# Mutating a nanobody against a Mesotoga Nudix protein

Target, a Nudix hydrolase domain-containing protein from Mesotoga: MKVEFYERCQIEDKKLMYAVVVSNYRGSWLFVRHKARTTWEIPGGRREYDEPIIETAHRELFEETGALKYVLTEVCDYSVTGDSPDYGRVYFAEIAELGQLPSFEIAARTLSTNLPDQMTYPDIQSQIFEKVLAIRERGHLF

Starting nanobody: DVQLQESGGGLVQAGGSLRLSCAASGSLARMVVYGWWRQAPGKEREFVARISSTGRITLADSVKGRFTISIDSAENTLALQMNRLKPEDTAVYYCFASTTVTYWGQGTQVTVSS

Co-folded model of the target and the binder:
């Protein structure tokens, strides 16, 4: 699968299917594990019908991490080629406060200094994570 | 800068009702999501209810069928109608509203006696 990156907000909202929220809490990166899985992933998920992508980002961040206080920054857009081109928007969340993990699809959350070894979508999400790190290190957005 | 202020908390008998209100110093119409969390003594703050700017509502399982969340853009307020209250609903209730930044209220105490 090929991942391509676009400048932030380059893809029209209506074409975006996913929001991916690369999340940092007190200097550590936050990853989540879905109830049906043994692997970790970056918080995020699929747009629901009629939902603006920014609402998807807020909803998935809350549902998957329990974040109470945070700042969301739009970082870039991406596409994944395969059965059909899927577009997504990458956000960065600087989380100041976490609450109880809500009782939805997530079994656990974890904090790590880098990507966990056992990722659900290792090719796609490793590229997204490294892209966010590269942009952050240059200091352009956040 | 948006400041949020809860009101409507208090002491109520089990089975009773309360309506919490959250007033904002700035326009709530510009927010993306709104909601309520609560914190009982000795426990972590937990999710209660949220509503998005497009009207999508999510309720915690423990309050489904009993609580209703709504937003009144004309009065610039967020509301939580709490019916059939139980002692385990006793907590400080916090409203929030978010854009790229999340704003929180100071909290209002709800106490449900048996």
């Amino acid at each position: 699968m090929k991942v391509e990156f676009y400048e932030r907000c380059q893809i029209e909202d209506k074409k975006l299917m996913y929001a991916v929220v690369v999340s940092n809490y007190r200097g550590s990166w936050l990853f989540v594990r879905h109830k049906a899985r043994t692997t970790w992933e970056i918080p995020g998920g699929r747009r629901e019908y009629d939902e603006p992508i920014i609402e998807t980002a807020h909803r998935e961040l809350f549902e998957e991490t329990g974040a109470l206080k945070y700042v969301l920054t739009e970082v870039c857009d991406y596409s994944v080629t395969g059965d059909s081109p899927d577009y997504g928007r990458v956000y960065f969340a600087e989380i100041a406060e976490l609450g109880q993990l809500p009782s939805f699809e997530i079994a656990a959350r974890t904090l790590s200094t880098n990507l966990p070894d056992q990722m659900t979508y290792p090719d796609i999400q490793s590229q997204i994570f490294e892209k966010v790190l590269a942009i952050r290190e240059r200091g352009h957005l956040f | 800068d948006v400041q949020l202020q809860e009101s409507g908390g208090g002491l109520v008998q089990a089975g009773g009702s309360l309506r919490l209100s959250c007033a904002a110093s700035g326009s709530l119409a510009r927010m993306v999501v709104y909601g309520w969390w609560r914190q009982a003594p000795g426990k972590e703050r937990e999710f209660v209810a949220r509503i998005s700017s497009t009207g999508r509502i999510t309720l915690a399982d423990s309050v489904k069928g009993r609580f209703t969340i709504s937003i009144d853009s004309a009065e610039n307020t967020l509301a939580l109608q709490m019916n059939r209250l139980k002692p385990e609903d006793t907590a400080v209730y916090y409203c929030f509203a978010s854009t790229t930044v999340t704003y929180w209220g100071q909290g209002t105490q709800v106490t449900v006696s048996s």

The site centres on a target helix carrying Ile54, Glu55, His58, Arg59 and Phe62, beside a strand running from Leu68 to Leu72. The nanobody's CDR1 and CDR2 loops meet the helix, CDR3 pairs with the strand, and framework residues cover target Phe62 and Leu68.

All structures and binding outcomes here are computed, and none has been tested experimentally. Each trial mutates the template, meaning the best nanobody so far. Numbering is sequential along each chain and follows no antibody scheme.

## Trial 1: Arg56Lys

Arg56 in CDR2 forms a salt bridge with target Glu48, hydrogen-bonds to the Tyr49 backbone and rests against Glu51. Does lysine here hurt binding?

Result: Yes, predicted binding suffers, and no reliable pose emerges. Lysine keeps the charge, so arginine's reach and multiple hydrogen-bond donors probably matter.

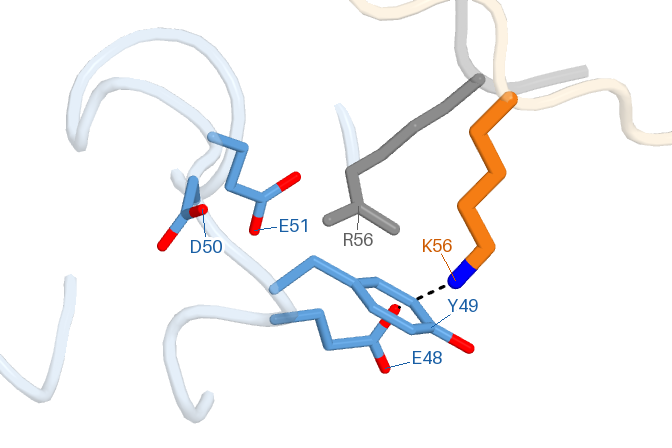
Arg56Lys, with the old side chain gray, the new one orange, and target Glu48, Tyr49, Asp50 and Glu51 blue. Here and below, any dashes link polar atoms that lie close in one sampled model; some don't hold up in repeat predictions, and the text doesn't count them.

## Trial 2: Val32Thr

Val32 in CDR1 nestles against target Ile54, Glu55 and His58. Does threonine reduce affinity?

Result: Yes, predicted affinity falls, and the binding mode becomes uncertain. Threonine is shaped like valine but trades a methyl for a hydroxyl, which may be costly to bury against the helix.

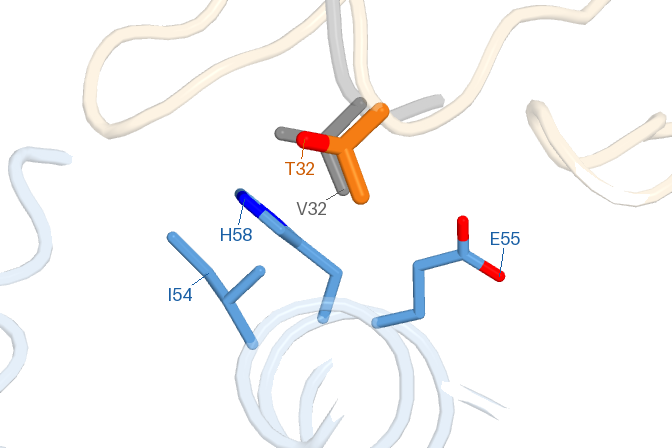
Val32Thr beside target Ile54, Glu55 and His58.

## Trial 3: Ser98Gln

Ser98 in CDR3 only grazes target His58 and Tyr70. How does a glutamine variant compare with the template?

Result: It is predicted to bind better and becomes the template. Gln98 hydrogen-bonds to both residues and lies against His58, suggesting that the longer side chain spans a gap serine cannot. The gain comes despite losses elsewhere, including hydrogen bonds from CDR2 to target Glu55.

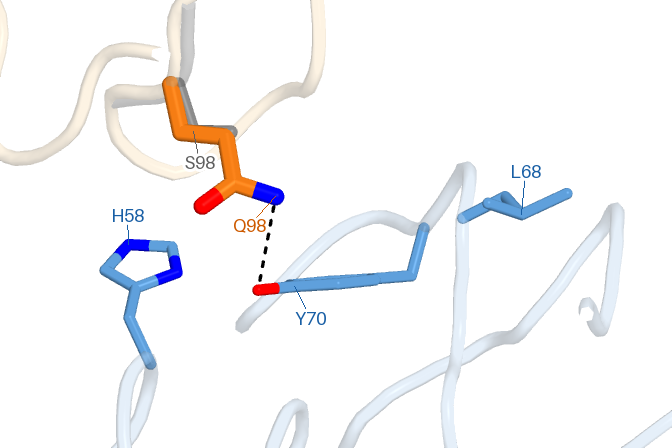
Ser98Gln with target His58, Leu68 and Tyr70.

## Trial 4: Arg56Pro and Thr100Ser

Binder Arg56 holds target Glu48 and Tyr49, while Thr100 in CDR3 touches target Leu72 and pairs with its backbone. Do proline and serine, respectively, hurt binding?

Result: Yes, predicted binding is far worse, with no dependable pose. Proline cannot form the salt bridge and constrains the backbone, while serine offers less packing surface. Either could be responsible.

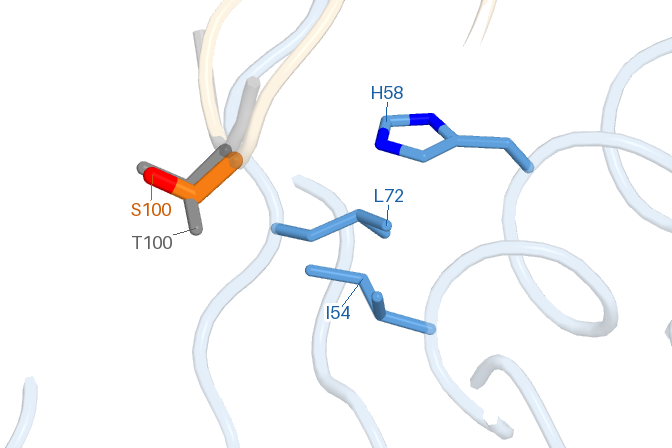
Thr100Ser with target Ile54, His58 and Leu72.

## Trial 5: Ser53Arg

Ser53 in CDR2 now makes only glancing contact with target Glu55. Does arginine reduce affinity?

Result: No, predicted affinity rises, and Arg53 is kept. It too hardly meets Glu55, although binder Thr54 regains its backbone hydrogen bond to that residue and Gln98 settles against target Tyr70. A positive charge near this acidic patch may help, but arginine's direct contacts do not explain the gain.

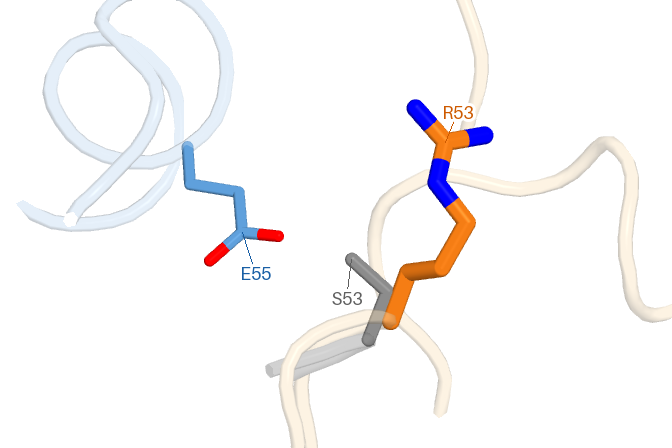
Ser53Arg near target Glu55.

## Trial 6: Val33Gly

Val33 in CDR1 leans on target His58. How does glycine fare against the template?

Result: It is predicted to bind far worse. Gly33 loses His58 and merely brushes target Glu55, which also loses its packing with binder Val32 and its hydrogen bond from Ser52. Framework contacts shift too. Removing the side chain probably leaves a gap and loosens the loop.

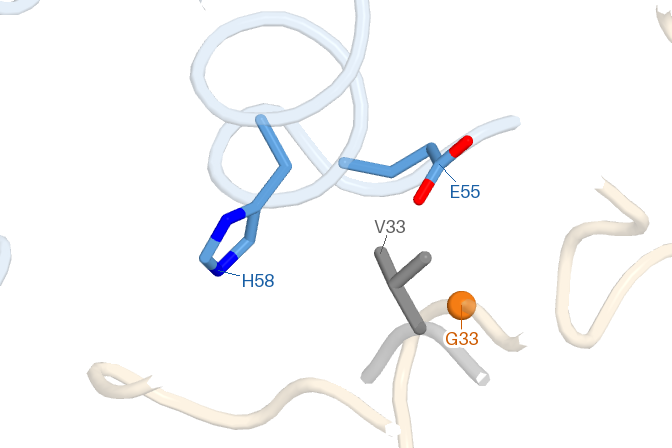
Val33Gly with target Glu55 and His58.

## Trial 7: Thr100Asp, Val101Asp and Thr102Ser

In CDR3, Thr100 and Thr102 pair with the backbones of target Leu72 and Tyr70. Thr102 also contacts target Lys69, while Val101 skims Tyr70. Do two aspartates and a serine hurt binding?

Result: No, predicted binding improves, and all three mutations enter the template. The backbone pairing survives, Asp101 stays peripheral, and binder Gln98 moves its hydrogen bond to the Tyr70 backbone. These modest changes neither explain the gain nor single out one mutation.

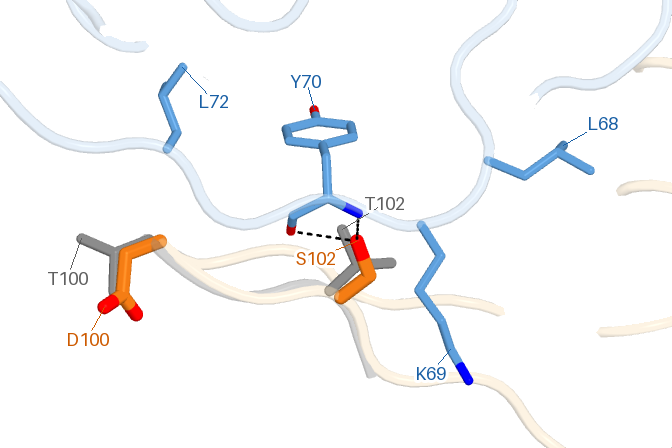
Thr102Ser and Thr100Asp along target Leu68, Lys69, Tyr70 and Leu72.

## Trial 8: Val32Leu

Binder Val32 still sits against target Ile54, Glu55 and His58. Does leucine reduce affinity?

Result: Yes, predicted affinity drops sharply, and the nanobody cannot be placed reliably. Leucine is hydrophobic too, but longer and differently branched. Together with the threonine result, this suggests a snug spot that selects for both size and nonpolar character.

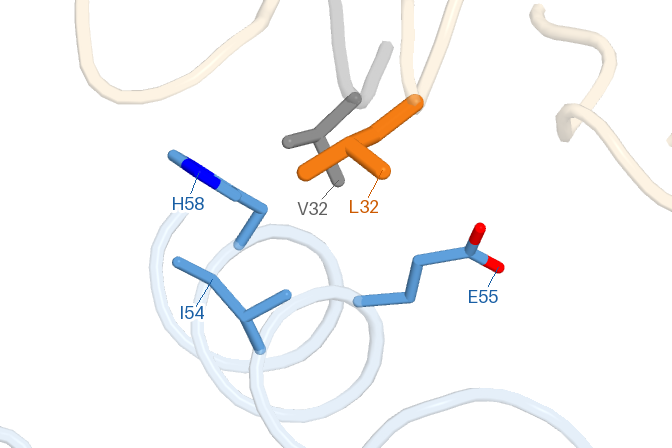
Val32Leu beside target Ile54, Glu55 and His58.

## Trial 9: Thr54Glu

Thr54 in CDR2 touches target Pro52 and hydrogen-bonds to Glu55 through both its backbone and its hydroxyl. How does glutamate compare?

Result: Predicted binding falls far below the template's. Glu54 puts a negative charge beside target Glu55, binder Ser52 loses its hold on that residue, and Val33 parts from target His58. Replacing a hydrogen-bond donor with a repelling charge probably unsettles the whole patch.

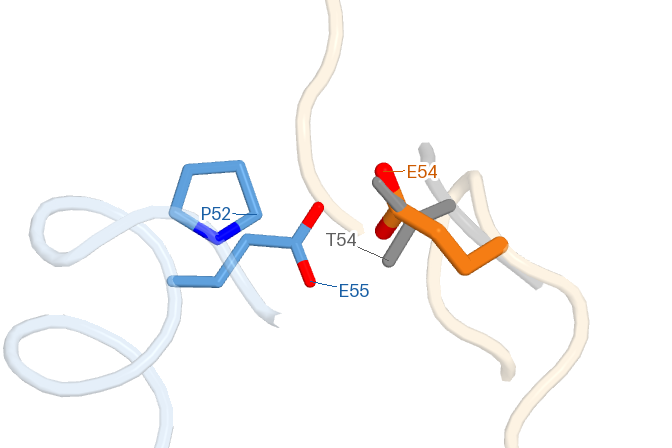
Thr54Glu with target Pro52 and Glu55.

## Trial 10: Ser52Asp

Ser52 in CDR2 also lies against target Glu55 and hydrogen-bonds to it. Does aspartate hurt binding?

Result: Yes, it is predicted to hurt badly, leaving no trustworthy pose. The likely cause echoes the previous trial: the target's carboxylate needs a donor and is offered another carboxylate.

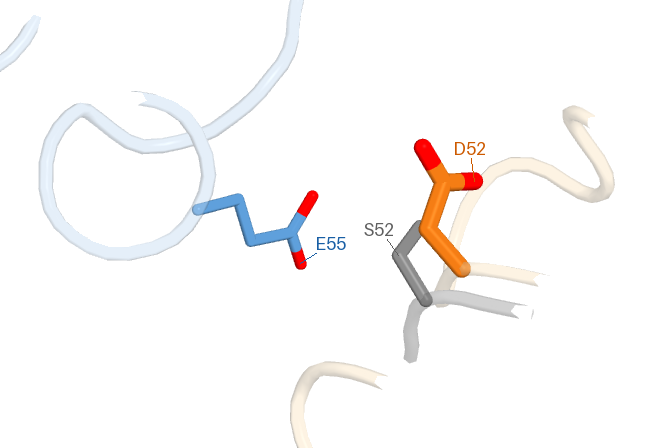
Ser52Asp next to target Glu55.

## Trial 11: Asp100Ser

Binder Asp100 shares a backbone hydrogen bond with target Leu72. Does serine reduce affinity?

Result: Yes, computed affinity falls steeply, and the pose is unresolved. Serine could make the same backbone bond, so that contact offers no explanation. Aspartate may instead contribute through its charge or by shaping CDR3.

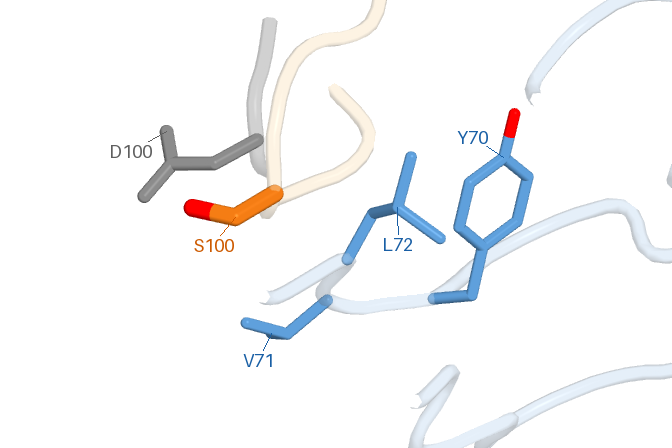
Asp100Ser, overlaid on the template's pose, with target Tyr70, Val71 and Leu72.

## Trial 12: Val33Lys, Ser52Asn and Ser102Thr

Binder Val33 contacts target His58, Ser52 bonds to Glu55, and Ser102 lies along Lys69 and Tyr70. How does this change to all three CDRs compare with the template?

Result: It is expected to bind much worse and has no convincing pose. An earlier template accommodated Thr102, so suspicion falls on the long, charged lysine or the bulkier asparagine, though neither is tested alone.

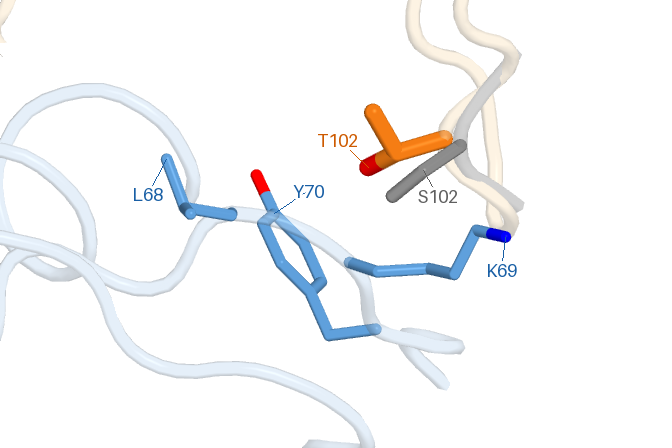
Ser102Thr, overlaid on the template's pose, with target Leu68, Lys69 and Tyr70.

## Trial 13: Thr58Val, Gln98His and Ser102Trp

Thr58 in CDR2 touches target Phe104. In CDR3, Gln98 meets target His58 and Tyr70, and Ser102 hydrogen-bonds to the Tyr70 backbone. Do these mutations hurt binding?

Result: Yes, modelled binding is much weaker, with no clear arrangement of the complex. Tryptophan may crowd the strand, histidine may miss glutamine's hydrogen bond, and valine removes a hydroxyl. Their effects cannot be separated here.

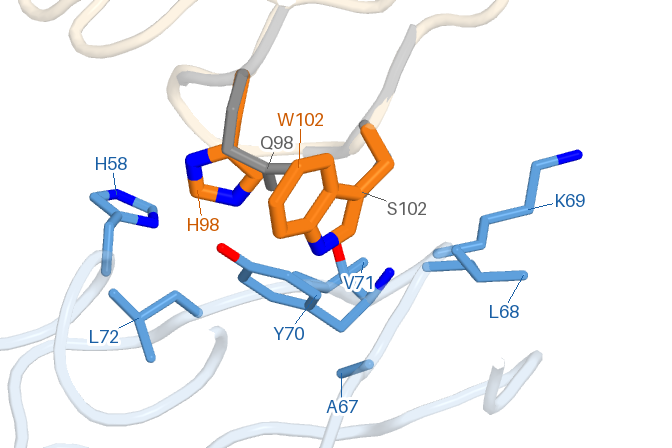
Ser102Trp and Gln98His, overlaid on the template's pose, with target His58 and Ala67 through Leu72.

## Trial 14: Ser102Gln

Binder Ser102 rests on target Lys69 and uses both its backbone and its hydroxyl to bond with the Tyr70 backbone. Does glutamine reduce affinity?

Result: Yes, predicted affinity decreases greatly, and the new contacts cannot be assigned with confidence. Serine and threonine both hold a hydroxyl close to the main chain. Glutamine's amide probably reaches too far for such closely paired strands.

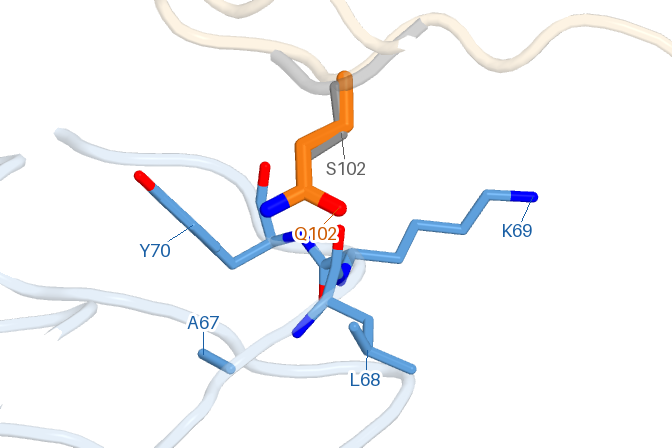
Ser102Gln, overlaid on the template's pose, with target Ala67 through Tyr70.

## Trial 15: Thr54Ile, Thr99Lys and Asp100Gly

Binder Thr54 hydrogen-bonds to target Glu55, while the backbones of Thr99 and Asp100 bond to target His58 and Leu72. How does this combination fare against the template?

Result: It is predicted to do far worse, without a settled pose. Isoleucine lacks the hydroxyl that serves Glu55, lysine adds bulk and charge, and glycine may slacken CDR3. Any of them could contribute.

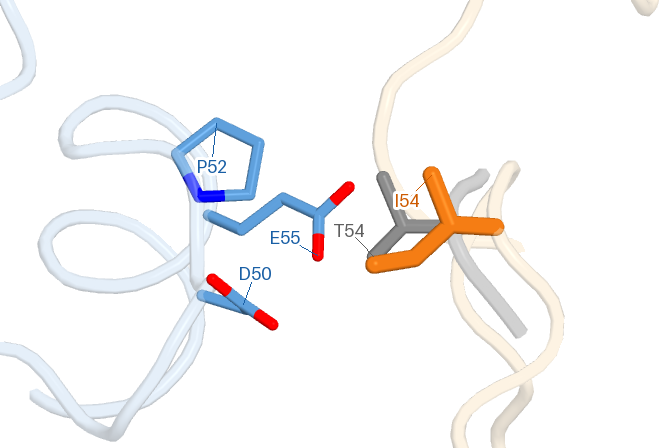
Thr54Ile, overlaid on the template's pose, with target Asp50, Pro52 and Glu55.

## Trial 16: Ser52Tyr, Asp100Tyr and Asp101Trp

Binder Ser52 bonds to target Glu55, Asp100 pairs with Leu72, and Asp101 lightly touches Tyr70 and Val71. Do aromatic replacements hurt binding?

Result: Yes, the predicted loss is large, and no credible pose remains. Large rings may not fit where short polar side chains sat, although the blame cannot be assigned to one position.

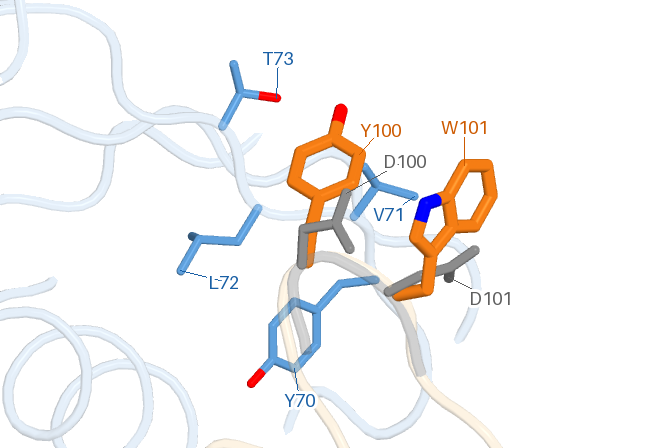
Asp100Tyr and Asp101Trp, overlaid on the template's pose, with target Tyr70 through Thr73.

## Trial 17: Asp100Thr

Binder Asp100 pairs with the backbone of target Leu72. Does restoring the original threonine reduce affinity?

Result: Yes, predicted affinity decreases. The Leu72 bond persists, while binder Gln98 leaves target His58 and rearranges its hydrogen bonds along the strand. This reversal suggests that Asp100 contributed to the gain in trial 7, perhaps through charge or loop shape, since neither threonine nor serine matches it.

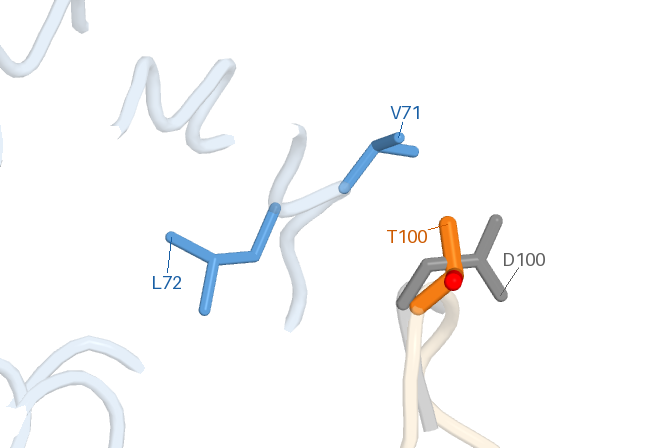
Asp100Thr beside target Val71 and Leu72.

## Trial 18: Thr54Ser and Thr99Asn

Binder Thr54 presses against target Pro52 and Glu55 and hydrogen-bonds to the latter, while the Thr99 backbone bonds to target His58. How do serine and asparagine compare with the template?

Result: The pair is predicted to bind better and is kept. Ser54 gives up the packing but retains the Glu55 hydrogen bonds, suggesting that the hydroxyl matters more than the methyl. Asn99 preserves the His58 bond. Binder Gln98 now bonds to target Tyr70 and the Leu68 backbone, but it did so in the weaker Asp100Thr variant too. The contacts therefore leave the gain unexplained, and neither mutation can take sole credit.

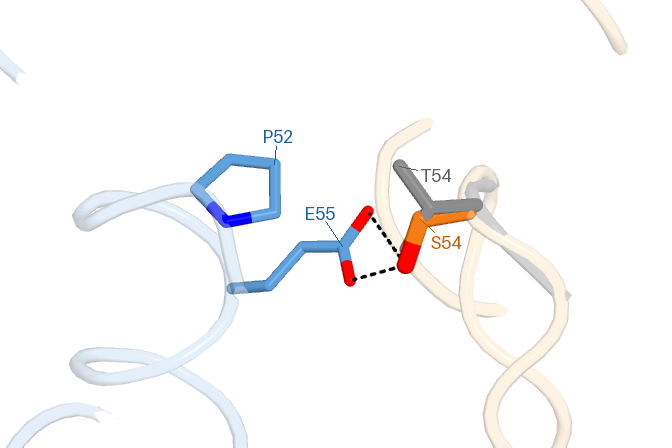
Thr54Ser with target Pro52 and Glu55.

## The final design

The trial 18 design is the best overall and is predicted to bind far better than the starting nanobody, with a confidently modelled interface. It carries Ser53Arg, Thr54Ser, Ser98Gln, Thr99Asn, Thr100Asp, Val101Asp and Thr102Ser.

Final nanobody: DVQLQESGGGLVQAGGSLRLSCAASGSLARMVVYGWWRQAPGKEREFVARISRSGRITLADSVKGRFTISIDSAENTLALQMNRLKPEDTAVYYCFAQNDDSYWGQGTQVTVSS

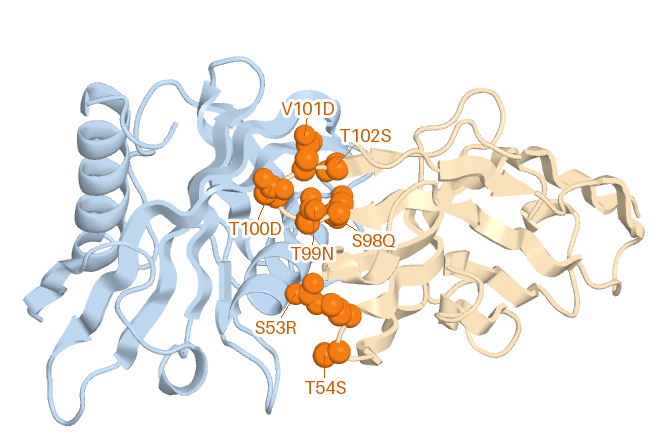
The final complex, with the target pale blue, the nanobody pale orange and the side chains that differ from the start as orange spheres.

## What this target wants from a binder

Around target Glu55, the predictions favor small hydroxyl donors at binder positions 52 and 54 and strongly disfavor acids there. They prefer arginine to serine at 53, and to lysine at 56, where it reaches target Glu48 and Tyr49. Against the helix, they favor valine at binder positions 32 and 33. Polar threonine or larger leucine at 32, and glycine at 33, all weaken modelled binding.

Along the target strand, the predictions favor a CDR3 that pairs backbone to backbone, with glutamine at 98 to reach target Tyr70, aspartate at 100 and a small hydroxyl side chain at 102. Serine or threonine at 100 and glutamine at 102 are disfavored. Binder Asn99 and Asp101 arrive only alongside other mutations, so their own value is unknown.

Framework residues Trp37, Arg45, Phe47 and Trp104, which no trial mutates, cover target Phe62 and Leu68. Beside that patch, the predictions favor compact nonpolar contacts on the helix, hydrogen-bond donors facing the target's acids, and little bulk where the backbones pair.